Student: The target is a PH domain-containing protein from Bacillaceae: MQVTTQQIKQMLKEDEQLLATRRCSLLTYIFTFTPRPGVLAATTERLMFVGDYLIQPGELVETYDYTTIQKFRLKRGLFYPRFSLKVKGDQVQFKYLSDSQPQAFIELVNAQRKHVR

The starting binder is a nanobody, numbered sequentially like the target: QVQLQESGGGLVQAGGSLRLSCAASERLSSFAGMGWFRQGPGKEREFAAAILMDVRYTYYADSVKGRFTISRDNDKNTVYLQMNSLKPDDTAVYYCAAQKKRPSGSRFDLGGMNYWGQGTQVTVSS

Backbone model:
């Protein structure tokens, strides 16, 4: 079942606001191609991925405080465009198929990173 | 090394209540989430309840929803499972499990529990 914006809002802290979302698939490892479909959400405090679920939302949730993000950019040199997130000790990629405006999402997130620093 | 210690199991009549406790050897904020799993006689271990530490979210297996409540006490490094309206089918060994945060961020995946307690027996008589 696809996670909804309303379900994501219910997971946020009381003073935390949802700013933008993008439907994408989390690529868990370079060596595996078992993408986890879900939603990448930018909030006033963090970047957050919530996976689609079998029974209830919350079966897969990843959070990345803006202060821990080293880079967040688009990558286009391979088969599919991706959001590429570099964090200390790891690199996380999110494959997206439909497109809205991926650069606008990058700019929004990177503006938030500067704002909370 | 993370250690999880369950307590509060025992024998109870159908319709009764028990509260299980899971004390962790470190702060609950070091985990992405914790949960309870159970294994009944002749059955495979199954999910019962989960609590996520970095988002405001708890969830339950359909078989216990409405009867079980997971909660936490950060000061005591303890997660609880309140079990009400107990049925004979709830008879099982109940295991506490936890998923430690990764250095890169807080990932919770229900299938990724890395630490487990030894279990506590709950027996529900008719």
């Amino acid at each position: 079942m696809q996670v909804t914006t309303q379900q994501i809002k219910q997971m946020l802290k009381e003073d935390e606001q949802l700013l933008a979302t993008r439907r994408c698939s989390l690529l868990t490892y370079i060596f595996t191609f078992t993408p986890r479909p879900g939603v990448l959400a930018a909030t006033t405090e963090r970047l957050m991925f919530v996976g689609d679920y079998l029974i209830q939302p919350g079966e897969l949730v990843e959070t990345y405080d803006y202060t821990t993000i080293q880079k967040f950019r688009l990558k286009r040199g391979l088969f599919y465009p991706r959001f590429s997130l570099k964090v200390k000790g790891d690199q996380v990629q999110f494959k997206y198929l439909s497109d809205s405006q991926p650069q606008a999402f990058i700019e929004l997130v990177n503006a938030q990173r500067k704002h909370v620093r | 090394q993370v250690q999880l210690q369950e307590s509060g199991g025992g024998l109870v009549q159908a319709g009764g209540s028990l509260r299980l406790s899971c004390a962790a050897s470190e702060r609950l904020s070091s985990f992405a989430g914790m949960g309870w799993f159970r294994q009944g006689p002749g059955k495979e271990r199954e999910f019962a309840a989960a609590i996520l530490m970095d988002v405001r979210y708890t969830y339950y297996a359909d078989s216990v929803k409405g009867r079980f409540t997971i909660s936490r006490d950060n000061d005591k490094n303890t997660v609880y499972l309140q079990m009400n309206s107990l049925k004979p089918d709830d008879t099982a060994v109940y295991y506490c499990a936890a998923q430690k945060k990764r250095p890169s961020g807080s990932r919770f995946d229900l299938g990724g529990m890395n630490y487990w307690g030894q279990g506590t027996q709950v027996t529900v008589s008719s």

How does it sit?

Tutor: Its CDR3 runs along a target strand, with F108 and S106 making backbone hydrogen bonds to target V61 and T63. Binder R102, R107 and D109 form salt bridges with target D90, E62 and R36. CDR2 covers target M11 and the loop around P57. All structures and outcomes here are computed, not measured.

Student: What do Y57→H and S106→L do?

Tutor: The predicted effect is negative. In CDR2, H57 keeps tyrosine's contacts with target M11, P57 and G58. In CDR3, L106 keeps its backbone bond and adds packing against target V61 and T63. These contacts don't explain the decline, and the start remains the running best.

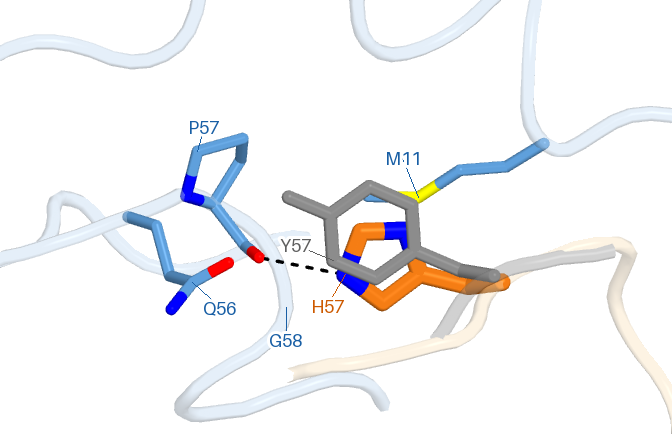
Y57→H near target M11 and P57, with the old side chain gray, the new orange and target residues blue. Here and below, any dashes link polar atoms that lie close in one sampled model; the text goes by what most predictions agree on, which may be fewer bonds.

Student: What about R102→I with F108→M?

Tutor: This variant is predicted to bind far more weakly, with no reliable placement. Isoleucine cannot replace the salt bridge to target D90, but losing the CDR3 aromatic ring could also matter.

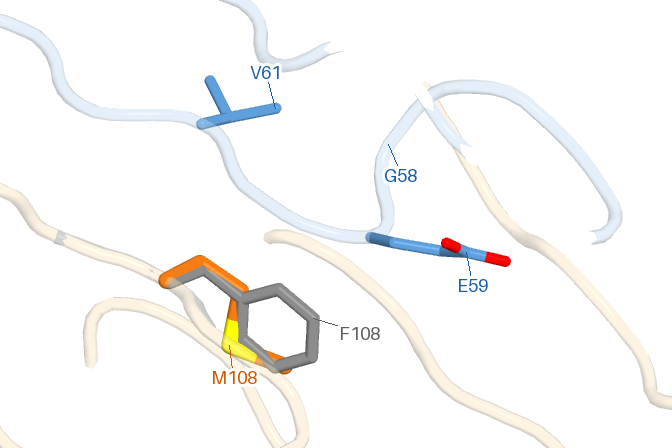
F108→M near target E59 and V61.

Student: And Y57→H with Y59→R?

Tutor: The predicted effect is positive, making this the running best. In CDR2, R59 trades tyrosine's packing on the target loop for a salt bridge to target E59. H57 stays against target M11 and moves its hydrogen bond from target P57 to E59. Engaging that acid may help, though neither mutation is isolated.

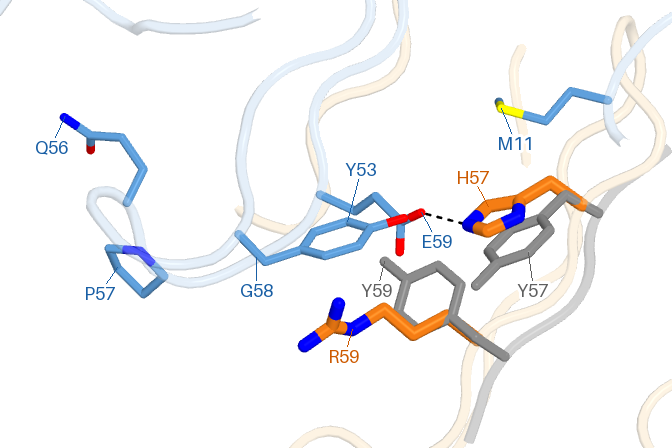
Y57→H and Y59→R near target M11, P57 and E59.

Student: How do R56→H and F108→Y fare?

Tutor: The pair is predicted to bind much more weakly, and its pose is uncertain. Binder R56 and F108 had backbone bonds to target M11 and V61. Their side chains may help position those bonds.

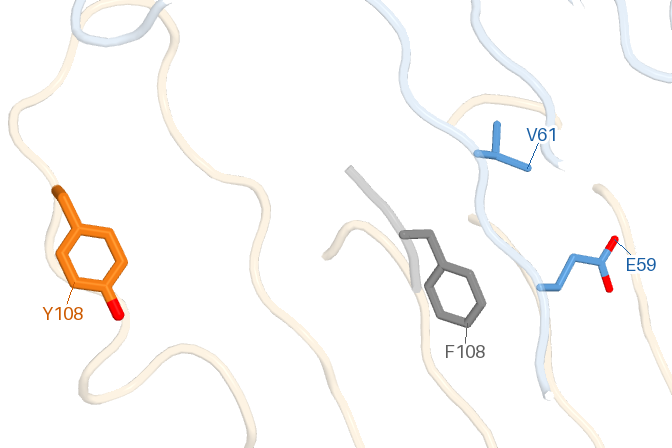
F108→Y, overlaid on the earlier pose, near target E59 and V61.

Student: What about L52→I and D54→N in CDR2?

Tutor: Their predicted effect is negative. I52 still touches target V61, while N54 keeps the backbone bond to target R46 and gains a hydrogen bond to T63. However, binder D109 stops packing on target L60. Removing an acid near target R46 might also cost some attraction.

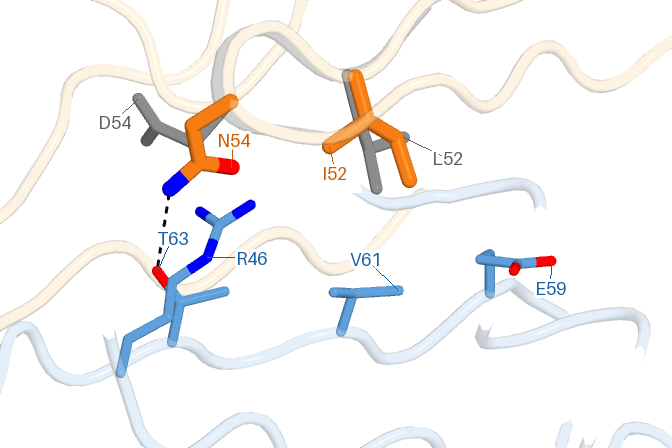
L52→I and D54→N near target R46, V61 and T63.

Student: And R59→D with D109→G?

Tutor: Predicted binding is far weaker, with no dependable pose. Both residues had formed salt bridges. Aspartate could repel target E59, and glycine offers no charge to pair with target R36.

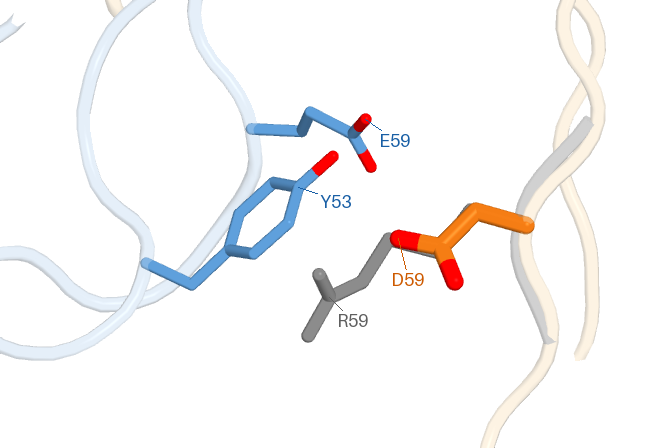
R59→D, overlaid on the earlier pose, near target Y53 and E59.

Student: What happens with F108→W and L110→H?

Tutor: The predicted effect is strongly negative, and the binder's position is unresolved. These CDR3 residues had backbone bonds to target V61 and E59. A bulkier ring or a more polar side chain may disturb that pairing.

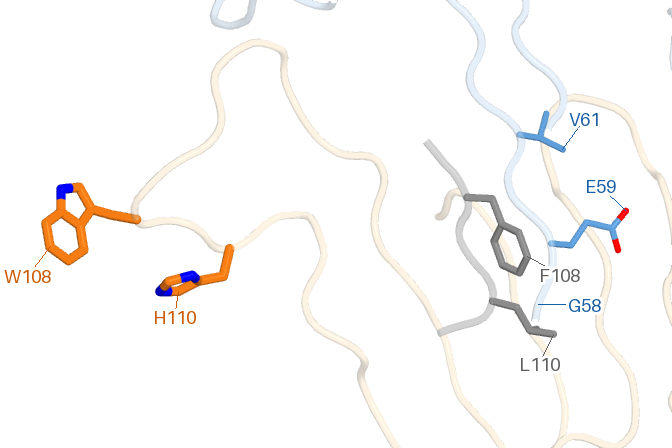
F108→W and L110→H, overlaid on the earlier pose, near target E59 and V61.

Student: And H57→A with L110→H?

Tutor: This variant is also predicted to bind much more weakly, without a trustworthy pose. Alanine removes the ring that touched target M11 and hydrogen-bonded to target E59. The recurrence of L110→H makes it suspect, without proving it responsible.

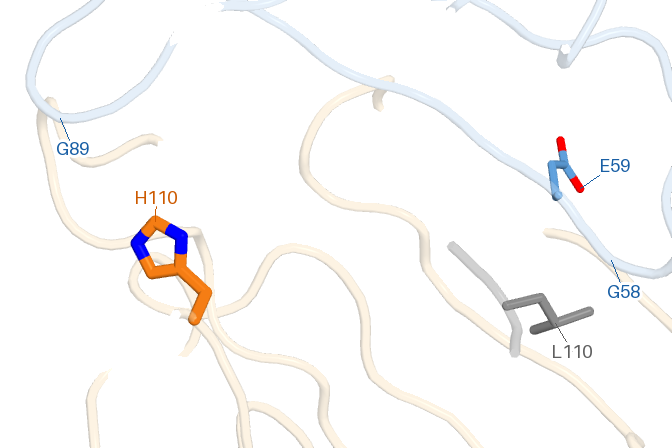
L110→H, overlaid on the earlier pose, near target G58 and E59.

Student: What about R56→K and R59→K?

Tutor: The predicted effect is neutral, so the running best stands. K56 keeps the backbone bond and packing with target M11, and K59 keeps the salt bridge to target E59. Lysine, also long and positive, seems an adequate substitute.

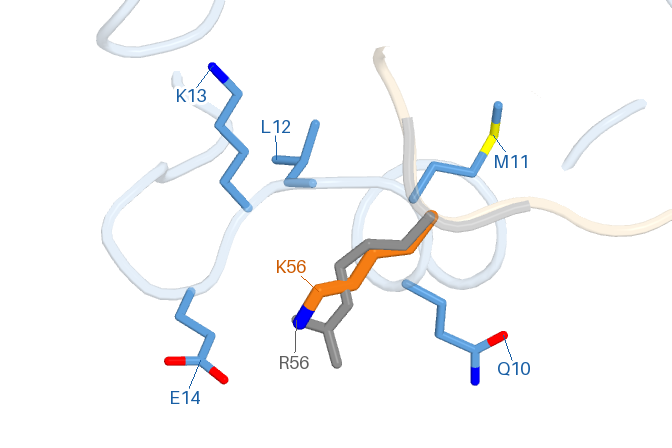
R56→K near target M11, K13 and E14.

Student: What does G105→F do?

Tutor: It is predicted to bind more tightly and becomes the running best. This CDR3 glycine only grazed target T63, whereas phenylalanine rests against target E62, Y64, V87, D90 and V92. This single mutation earns the credit, probably by covering the hydrophobic patch of tyrosine and valines.

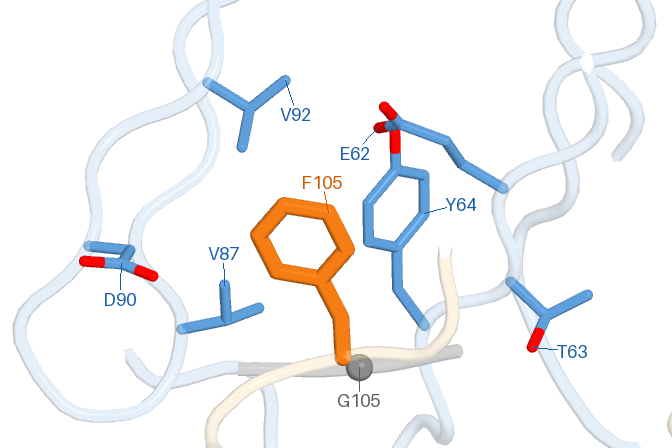
G105→F near target Y64, V87 and V92.

Student: How about R56→I with L110→D?

Tutor: The predicted effect is heavily negative, leaving no credible pose. Branched isoleucine lacks arginine's reach across target M11, K13 and E14. Aspartate puts a negative charge where leucine lay against target P57 and E59, so repulsion is plausible.

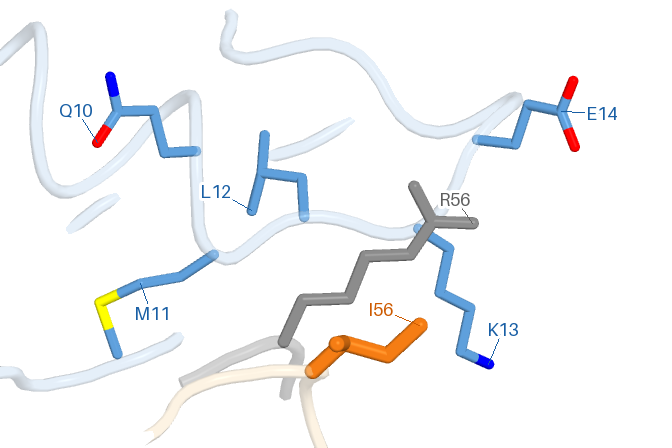
R56→I, overlaid on the earlier pose, near target M11, K13 and E14.

Student: And L52→T with D109→E?

Tutor: Together they are predicted to bind far more weakly, with no clear placement. Threonine offers less hydrophobic surface to target V61. Glutamate keeps the charge, but its extra length may fit poorly against target R36 and L60.

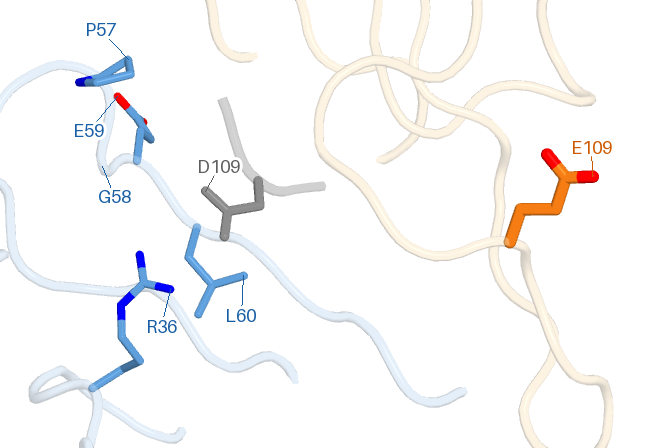
D109→E, overlaid on the earlier pose, near target R36 and L60.

Student: What about F105→D?

Tutor: Its predicted effect is strongly negative, and the pose becomes unreliable. Aspartate gives up the ring's packing and probably brings an unwelcome charge beside target E62 and D90.

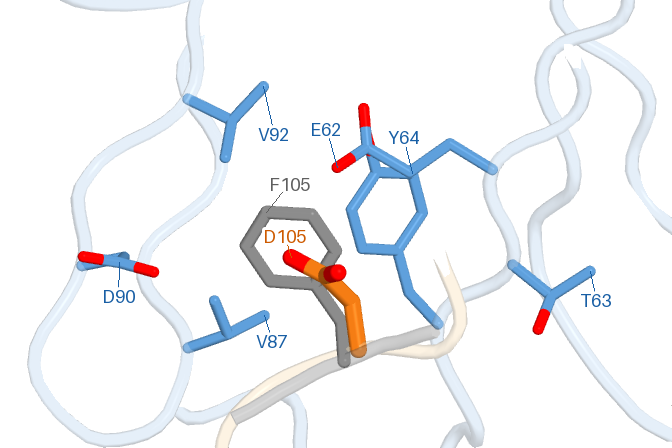
F105→D near target E62, V87 and D90.

Student: And R59→I with S106→T?

Tutor: This variant is predicted to bind more tightly and takes over as the running best. I59 exchanges the salt bridge to target E59 for packing on target Q56 and G58, so that bridge appears dispensable. T106 keeps the backbone bond to target T63, though binder R56 loses its packing on M11. Threonine's preference for extended backbones may help, but the mutations' contributions can't be separated.

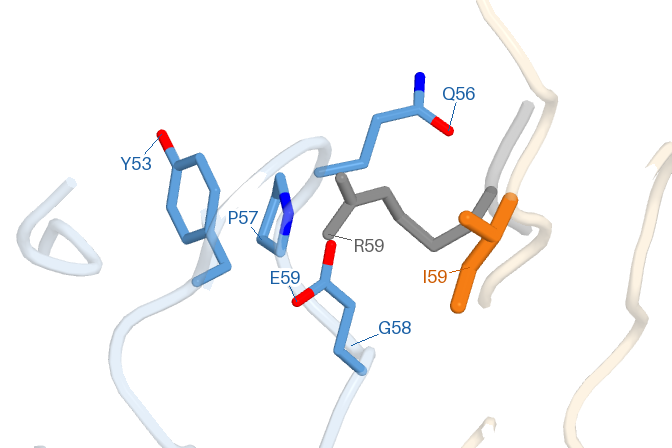
R59→I near target Q56, G58 and E59.

Student: What do F108→Y and L110→M do?

Tutor: The predicted effect is sharply negative. The binder shifts, and neither new residue holds a consistent target contact, so their backbone bonds to target V61 and E59 disappear. Binder L52 also leaves target V61, and F105 leaves V92.

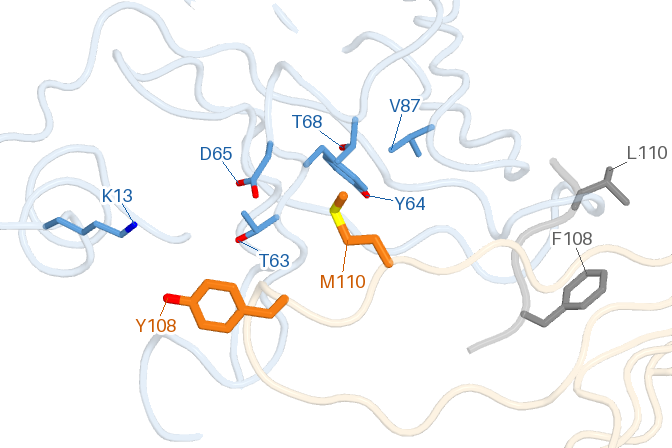
F108→Y and L110→M, with the old binder overlaid, near target T63, Y64 and D65.

Student: How does S104→M fare?

Tutor: It is predicted to bind more weakly. In CDR3, methionine gains packing on target V87 and K88 and a backbone bond to target T68, but loses serine's hydrogen bond and packing with target D90. The small polar side chain seems to fit better.

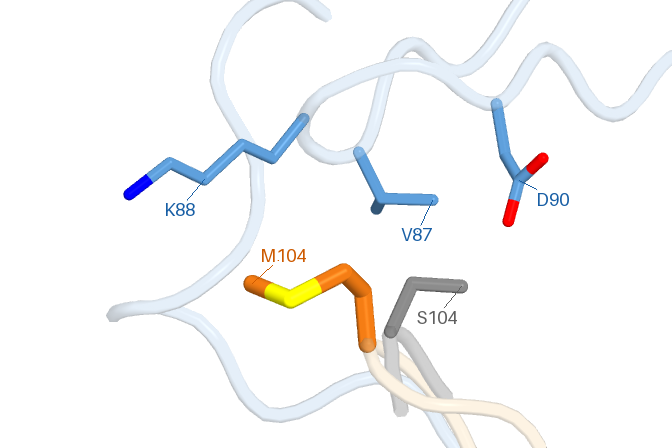
S104→M near target V87, K88 and D90.

Student: What about L52→I with F108→W?

Tutor: Predicted binding is much weaker. The pose moves, and both positions lose their hold on target V61. Tryptophan's bulk may dislodge the binder, though L52→I also appeared in an earlier setback.

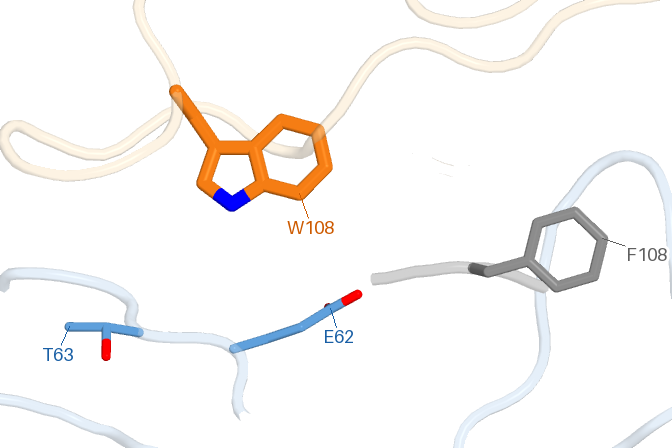
F108→W, with the old binder overlaid, near target E62 and T63.

Student: And L52→W with S104→T?

Tutor: The predicted effect is strongly negative. W52 touches target E59 as well as V61, and T104 keeps the hydrogen bond to target D90 while reaching K88. Binder R56 gains packing on target M11 and E14, but H57 loses target P57 and F105 loses V87. The larger side chains may displace their neighbors.

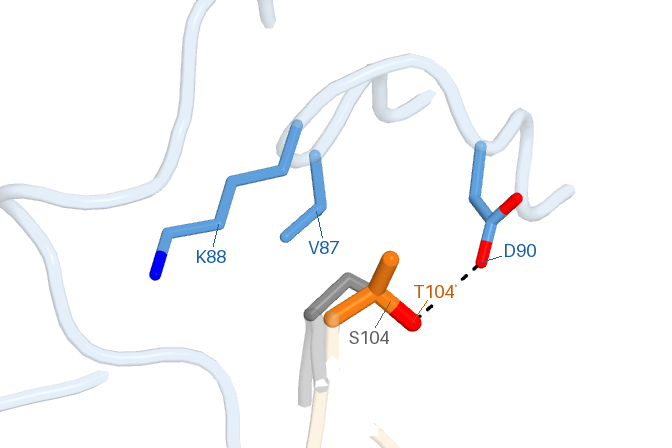
S104→T near target V87, K88 and D90.

Student: Which design is best overall?

Tutor: The one carrying Y57→H, Y59→I, G105→F and S106→T. It has a confidently modelled interface and is predicted to bind far more tightly than the start: QVQLQESGGGLVQAGGSLRLSCAASERLSSFAGMGWFRQGPGKEREFAAAILMDVRHTIYADSVKGRFTISRDNDKNTVYLQMNSLKPDDTAVYYCAAQKKRPSFTRFDLGGMNYWGQGTQVTVSS

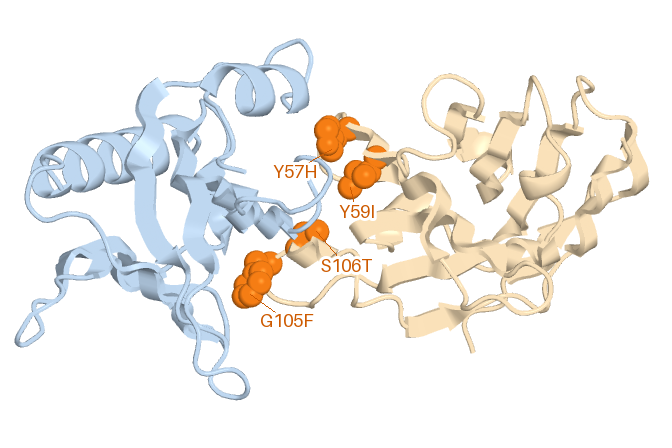
The final complex, with the target pale blue, the binder pale orange and changed side chains as orange spheres.

Student: What does this target want from a binder?

Tutor: The predictions favor CDR3 backbone pairing with target E59, V61 and T63, flanked by binder R102, R107 and D109 meeting opposite charges. The clearest side-chain preferences are phenylalanine at binder 105, covering target Y64, V87 and V92, and serine over methionine at 104, beside target D90.

In CDR2, they favor histidine at 57 alongside isoleucine at 59 against the target loop, although positive residues also suit 59. Arginine or lysine serves at 56, by target M11.

They disfavor aspartate at binder 105, and possibly at 59 and 110, all near target acids. They also favor keeping binder L52, F108, D109 and L110: every variant altering these fares worse, though always with a second mutation present.